# Fitting a nanobody to a PqqD family protein

The surface this nanobody covered on its target, a PqqD family protein, was built mostly from helices, with strands along one side. It presented a largely nonpolar patch bordered by polar and charged side chains.

Target sequence: MSIKITTNQSTTYKISQNHLYSEIADEAVILDLESGVYYGLNSVGVDIWQWLQQPQTKEKLLDLILEEYEVTPEQAEQDLQSILREMQAAKLLEVSEEEILN

Starting nanobody: QLQLVESGGGLVQPGGSLRLSCEASGFTISDYDMGWYRQAPGKQRELVAFIYTFGKTTYADSVKGRFTISRDNAKNTVYLQMNSLRPEDTAIYYCAAGDLLSYPLPSYWGKGTPVTVSS

Backbone model:
Amino acid sequence: MSIKITTNQSTTYKISQNHLYSEIADEAVILDLESGVYYGLNSVGVDIWQWLQQPQTKEKLLDLILEEYEVTPEQAEQDLQSILREMQAAKLLEVSEEEILN
Amino acid sequence: QLQLVESGGGLVQPGGSLRLSCEASGFTISDYDMGWYRQAPGKQRELVAFIYTFGKTTYADSVKGRFTISRDNAKNTVYLQMNSLRPEDTAIYYCAAGDLLSYPLPSYWGKGTPVTVSS
Repeated sequence: MSIKITTNQSTTYKISQNHLYSEIADEAVILDLESGVYYGLNSVGVDIWQWLQQPQTKEKLLDLILEEYEVTPEQAEQDLQSILREMQAAKLLEVSEEEILN
Repeated sequence: QLQLVESGGGLVQPGGSLRLSCEASGFTISDYDMGWYRQAPGKQRELVAFIYTFGKTTYADSVKGRFTISRDNAKNTVYLQMNSLRPEDTAIYYCAAGDLLSYPLPSYWGKGTPVTVSS
């Protein structure tokens, strides 16, 4: 018997550094220490932010969203794509290609 | 050019219904939190209903159970179904769109559609 180790590369997302984060109740404000720009998050954004404190794939995030919210998979994927794109444009994300063991 | 165009307002008797529509052009509504504010004469503009990322909704207490917000991404349109209307619902209703990272204030506003509830 041989053991076959396969590796896949998958895009992962994680919150970047150099921000101040302040959460009150289920809302948050983020200050970019380099630019001085403020961002505001509602409870949905806070959930995404907290999950992204560690590296996550889109697939994993989608699973978390579908578990937490009453939303169709199609709508969830479209909305997730939008918020990740916005956070990446604001330089709030680190995006990496990682090897994932099957 | 980004635009939000409201329609469906008008004069209705107490207990009646109206459906407001807000059609967006120049952008895709799924990229934004979308909803409705209203402003009665002499009062501050107030939130009525909003639909957020992943379908989460909020409603003002005064409209809960009577108003329903929904969106149709294929038509790039957000709706406000207003049932059991009361005279105190009389206001100009504004469609609003908020960037996903600029909570709590919306970034884009329509011109408004007047709603009058009177017998």

All structures and changes in binding described here were predicted by computation, and none was measured. Residues are numbered sequentially along each chain, not by an antibody scheme. Every mutation was made in the binder, on the best design so far, called the reference.

## 1. G55→S

Carrying G55→S, the binder was predicted to be greatly improved in binding over the starting design. This CDR2 glycine had only grazed target D79. Serine rested against target V71, and framework R71 gained contact with target Q75, suggesting that a side chain here filled unused space. The mutant became the reference.

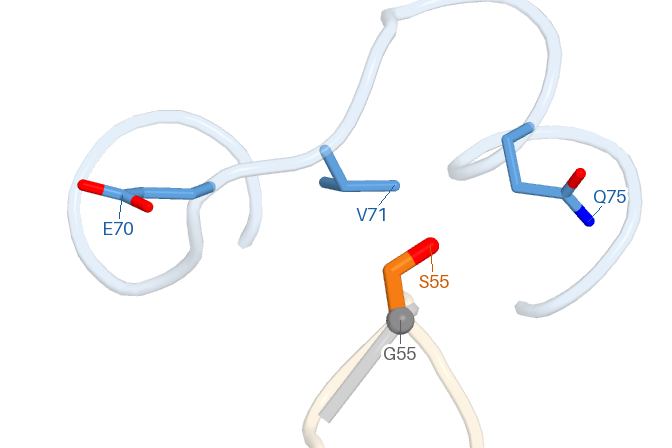
G55→S near target E70, V71 and Q75, with the old residue gray, the new one orange and the target's residues blue. The close-ups each come from a single predicted structure, whose polar contacts are dashed; the text goes by what most predictions agree on, which may be fewer bonds.

## 2. F54→L

When it came to F54→L, predicted binding got much worse. The CDR2 phenylalanine had nestled among target V44, I48, I65, Y69, A76, D79 and L80, with a backbone hydrogen bond to D79. The mutant could not be placed reliably. Leucine is also hydrophobic, but probably lacked the size and flat shape to fill this pocket.

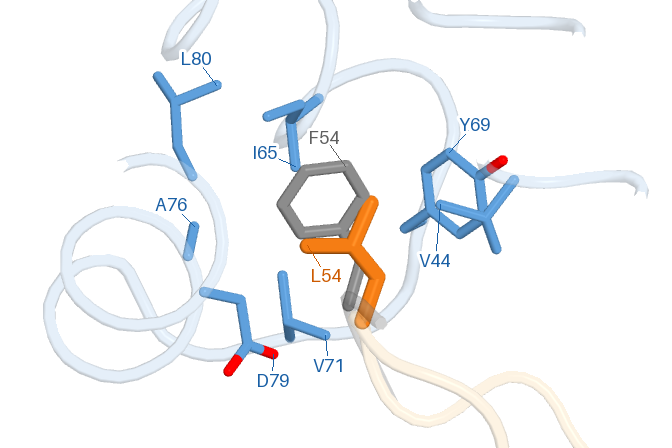
F54→L among target V44, I65, Y69, A76 and L80.

## 3. D33→M

Carrying D33→M, the binder formed a modelled interaction far weaker than that of the reference. In CDR1, D33 had merely brushed target N42, yet the mutant had no dependable binding mode. So light a contact does not explain the loss.

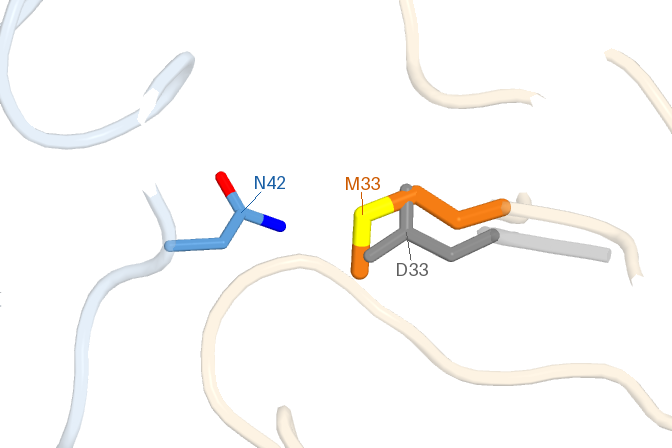
D33→M beside target N42.

## 4. L101→W

With L101→W, the binder was severely impaired in predicted binding. This CDR3 leucine had lain against target Y39, E86 and M87, its backbone hydrogen-bonded to that of target G40. No convincing complex emerged with tryptophan, whose double ring may have been too bulky.

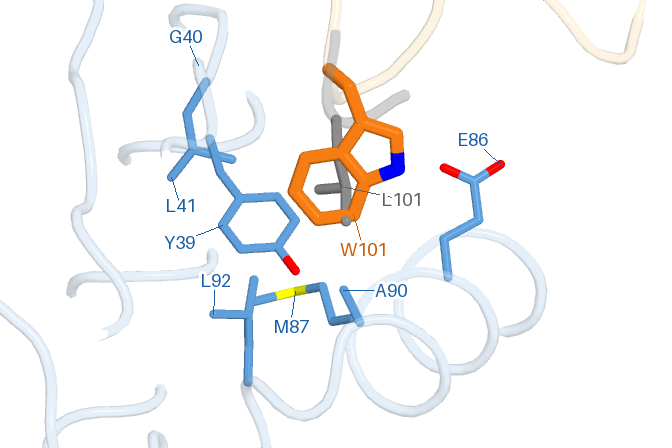
L101→W near target Y39, G40, E86 and M87.

## 5. D33→K, T53→A and S102→R

As for D33→K, T53→A and S102→R together, computed binding fell sharply. Binder T53 had leaned on target V44 and D79, while binder D33 and S102 had only skimmed target N42 and G40, respectively. The mutant's placement was uncertain, and the effect of adding positive charges could not be separated from that of trimming T53.

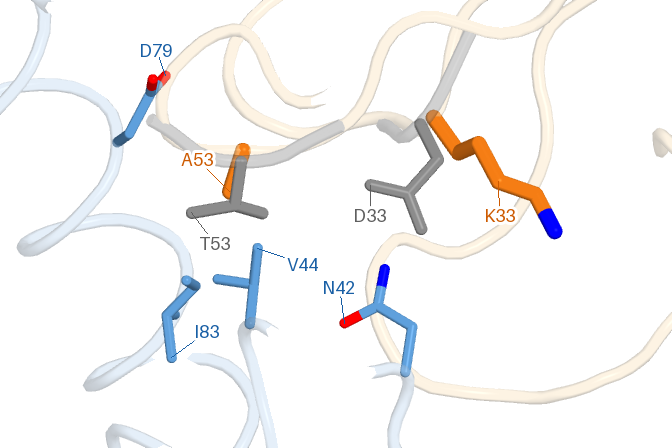
T53→A and D33→K with target N42, V44, D79 and I83.

## 6. L101→V

Carrying L101→V, the binder was expected to hold the target far more weakly than the reference did. Valine still reached target Y39, but lost target E86, M87 and the backbone bond to G40. Binder D33 gained a hydrogen bond to target N42, while binder T53, S55 and R71 lost packing. With tryptophan also disfavored, the site appeared to need leucine's particular length and shape.

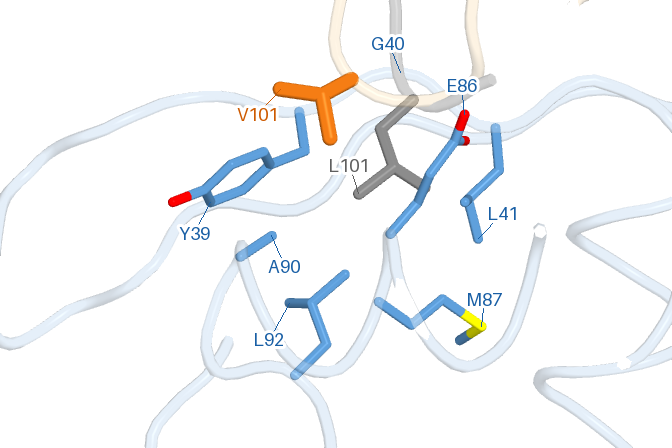
L101→V near target Y39, G40, E86 and M87.

## 7. T53→G, S55→G and L100→F

With T53→G, S55→G and L100→F, the binder was essentially unchanged in predicted binding. The glycines gave up packing on target V44, D79 and V71. In CDR3, L100 had touched target S82 and I83, whereas phenylalanine reached target L41, G45, I83 and M87 and made a backbone hydrogen bond to E86. Gains there may have offset the losses in CDR2. The G55→S design remained the reference.

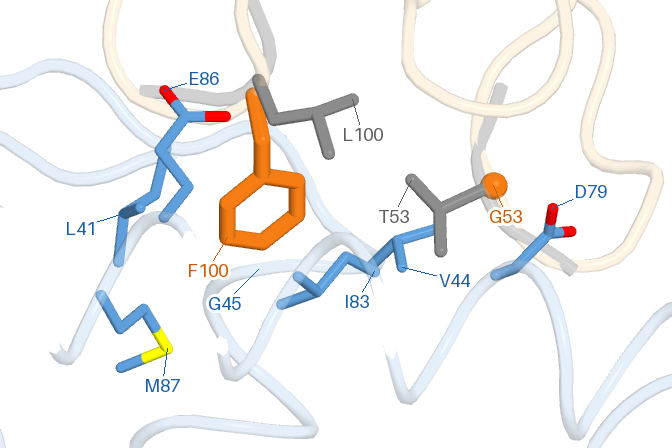
L100→F and T53→G with target L41, V44, D79, I83 and M87.

## 8. D31→Y, D33→E and S102→M

When it came to D31→Y, D33→E and S102→M, modelled binding got worse. In CDR1, D31 had made a hydrogen bond to target S82 and a salt bridge to target R85; tyrosine instead lay against target Q78. Binder E33 hydrogen-bonded to target N42, and binder M102 made little contact. The salt bridge from framework R71 to target D79 also disappeared. Lost charge pairs plausibly mattered, though no single mutation could be blamed.

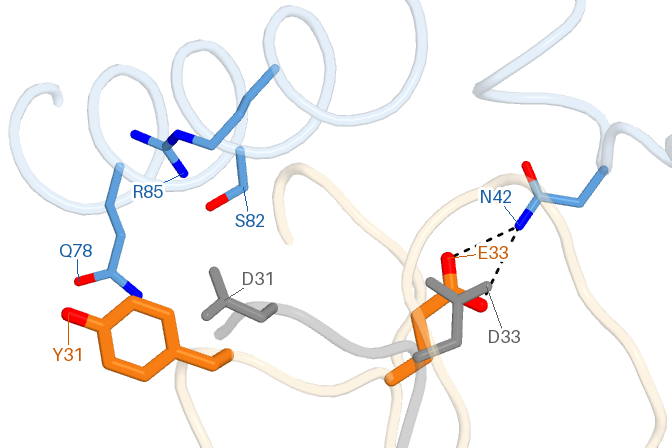
D31→Y and D33→E with target N42, Q78, S82 and R85.

## 9. S55→Y

Carrying S55→Y, the binder formed a predicted interaction stronger than that of the reference. Tyrosine kept serine's contact with target V71 and extended onto target Q75. Its broad ring apparently repaid the loss of other contacts, including those of binder R71 and N73 with that glutamine. This mutant became the reference.

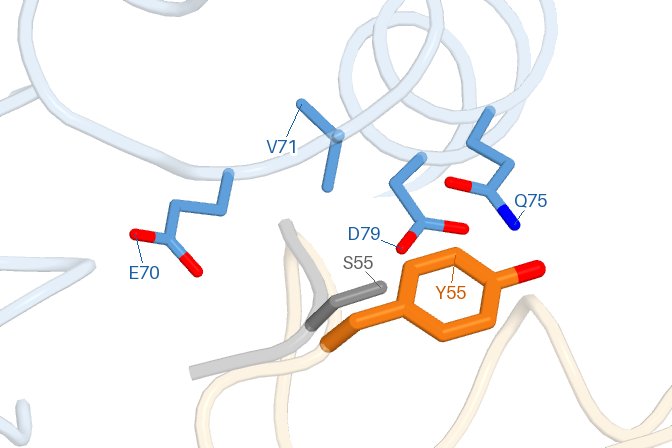
S55→Y near target E70, V71, Q75 and D79.

## 10. F54→D

With F54→D, the binder was heavily impaired in computed binding, and no reliable complex was found. Aspartate would put a negative charge into the mostly nonpolar pocket that the ring had filled, next to target D79. Both burial of that charge and repulsion were likely costs.

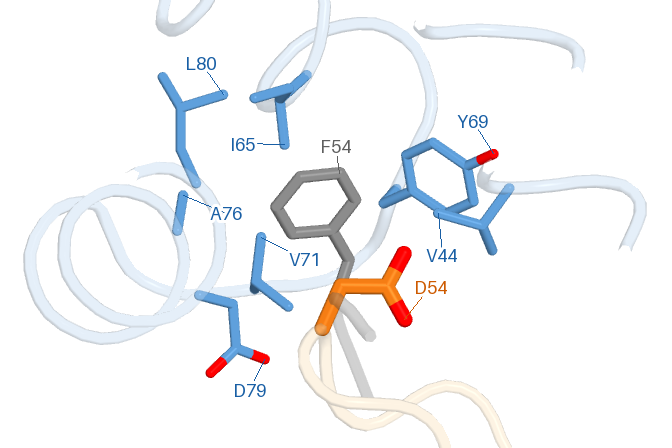
F54→D, laid onto the earlier design's pose, among target V44, I65, Y69, D79 and L80.

## 11. G98→E

In the case of G98→E, predicted binding got much worse. This CDR3 glycine had made no lasting contact with the target, and the mutant could not be positioned with confidence. The contacts offered no explanation.

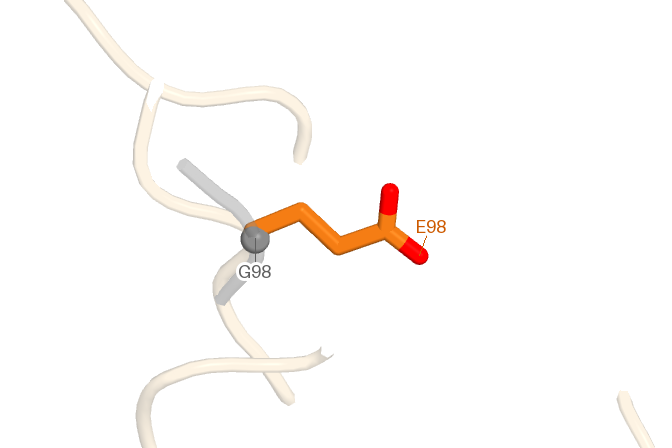
G98→E, laid onto the earlier design's pose, with no target residue close enough to draw.

## 12. Y55→Q

Carrying Y55→Q, the binder made a far weaker modelled interaction than the reference. Glutamine still touched target V71 and Q75, and binder N73 regained its hydrogen bond to Q75, but binder S30 lost its hold on target Q78. A flexible amide may have covered the same neighbors less effectively than a rigid ring.

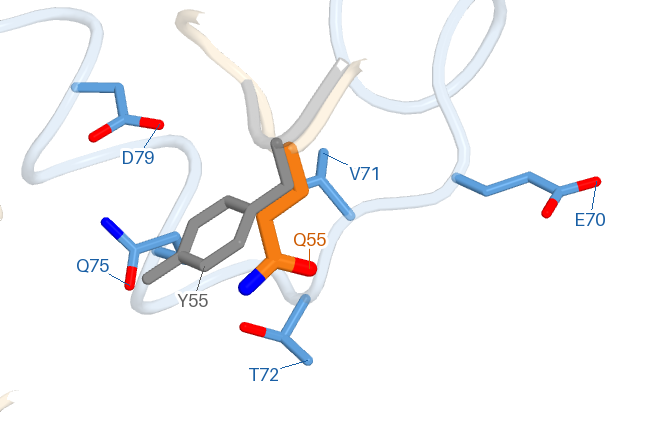
Y55→Q near target V71, T72, Q75 and D79.

## 13. S30→Y, L101→S and Y103→F

With S30→Y, L101→S and Y103→F, the binder was greatly impaired in predicted binding. Binder S30 had hydrogen-bonded to target Q78 and S82, and Y103, in CDR3, to target E27. The mutant gave no trustworthy structure. Shrinking L101 was a plausible cause, given the valine result, but either of the other mutations could have contributed.

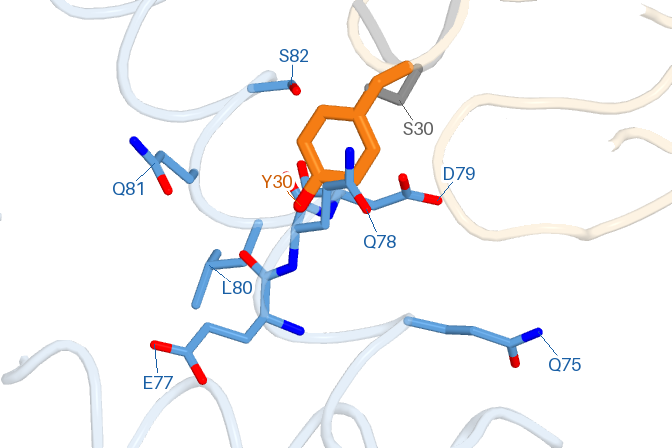
S30→Y, laid onto the earlier design's pose, near target Q75, Q78 and S82.

## 14. T53→L, G98→E and Y103→H

When it came to T53→L, G98→E and Y103→H, computed binding got better. Leucine kept threonine's contact with target D79 and traded target V44 for I83. Histidine preserved tyrosine's hydrogen bonds to target E27 and G40 and its packing on E27, L41 and N42. Binder Y52 newly settled against target N42 and V44, and binder D33 hydrogen-bonded to N42.

Binder E98 made no steady contact. Since G98→E alone had been very damaging, its effect evidently depended on the accompanying mutations. All three were carried into the new reference, with none singled out for credit.

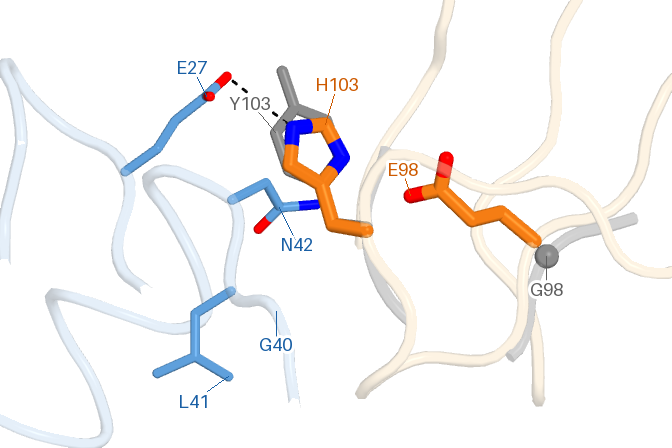
Y103→H and G98→E with target E27, G40, L41 and N42.

## 15. D31→W

Carrying D31→W, the binder was expected to interact far more weakly than the reference, and its position on the target was unresolved. Tryptophan cannot replace aspartate's salt bridge to target R85, and its bulk may have fitted poorly beside target S82.

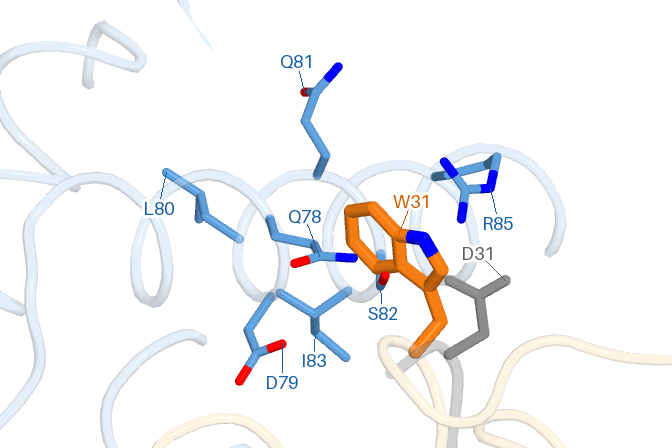
D31→W, laid onto the earlier design's pose, near target Q78, S82 and R85.

## 16. D31→T, Y55→Q and L100→M

With D31→T, Y55→Q and L100→M, the binder was impaired in predicted binding. Threonine lost the bonds to target S82 and R85, and glutamine kept target V71 but not Q75. Methionine added target E86 to leucine's contacts, while binder S30 let go of target Q78 and S82. The decline agreed with earlier results at positions 31 and 55, without isolating either.

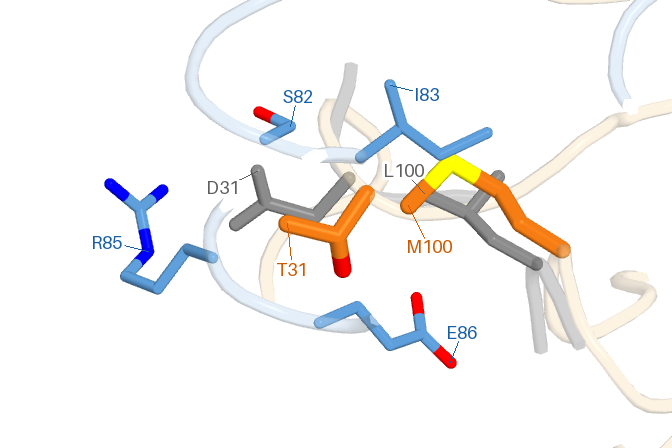
L100→M and D31→T with target S82, I83, R85 and E86.

## What this target wants from a binder

The best design was mutant 14, predicted to bind far better than the start, from which it differed by T53→L, G55→Y, G98→E and Y103→H.

Final nanobody: QLQLVESGGGLVQPGGSLRLSCEASGFTISDYDMGWYRQAPGKQRELVAFIYLFYKTTYADSVKGRFTISRDNAKNTVYLQMNSLRPEDTAIYYCAAEDLLSHPLPSYWGKGTPVTVSS

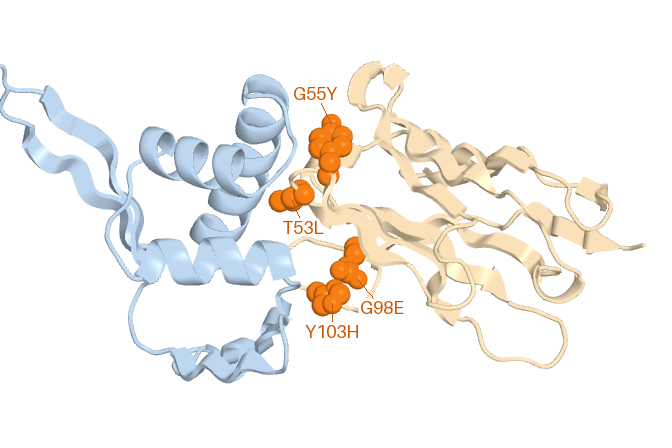
The final complex, with the target pale blue, the binder pale orange and side chains that differ from the start as orange spheres.

The predictions favored two hydrophobic anchors on the binder: phenylalanine at 54, in the pocket among the helices, and leucine at 101, beside the target strand carrying G40. Around them, they favored tyrosine at 55 against target V71 and Q75, and aspartate at 31 paired with target R85. Either tyrosine or histidine at 103 supplied a ring able to hydrogen-bond to target E27, but binder L53, E98 and H103 were supported as an improvement only as a set.

The predictions argued against a smaller or charged residue at 54, resizing 101, glutamine at 55, methionine at 33, giving up the charge at 31, and introducing G98→E on its own.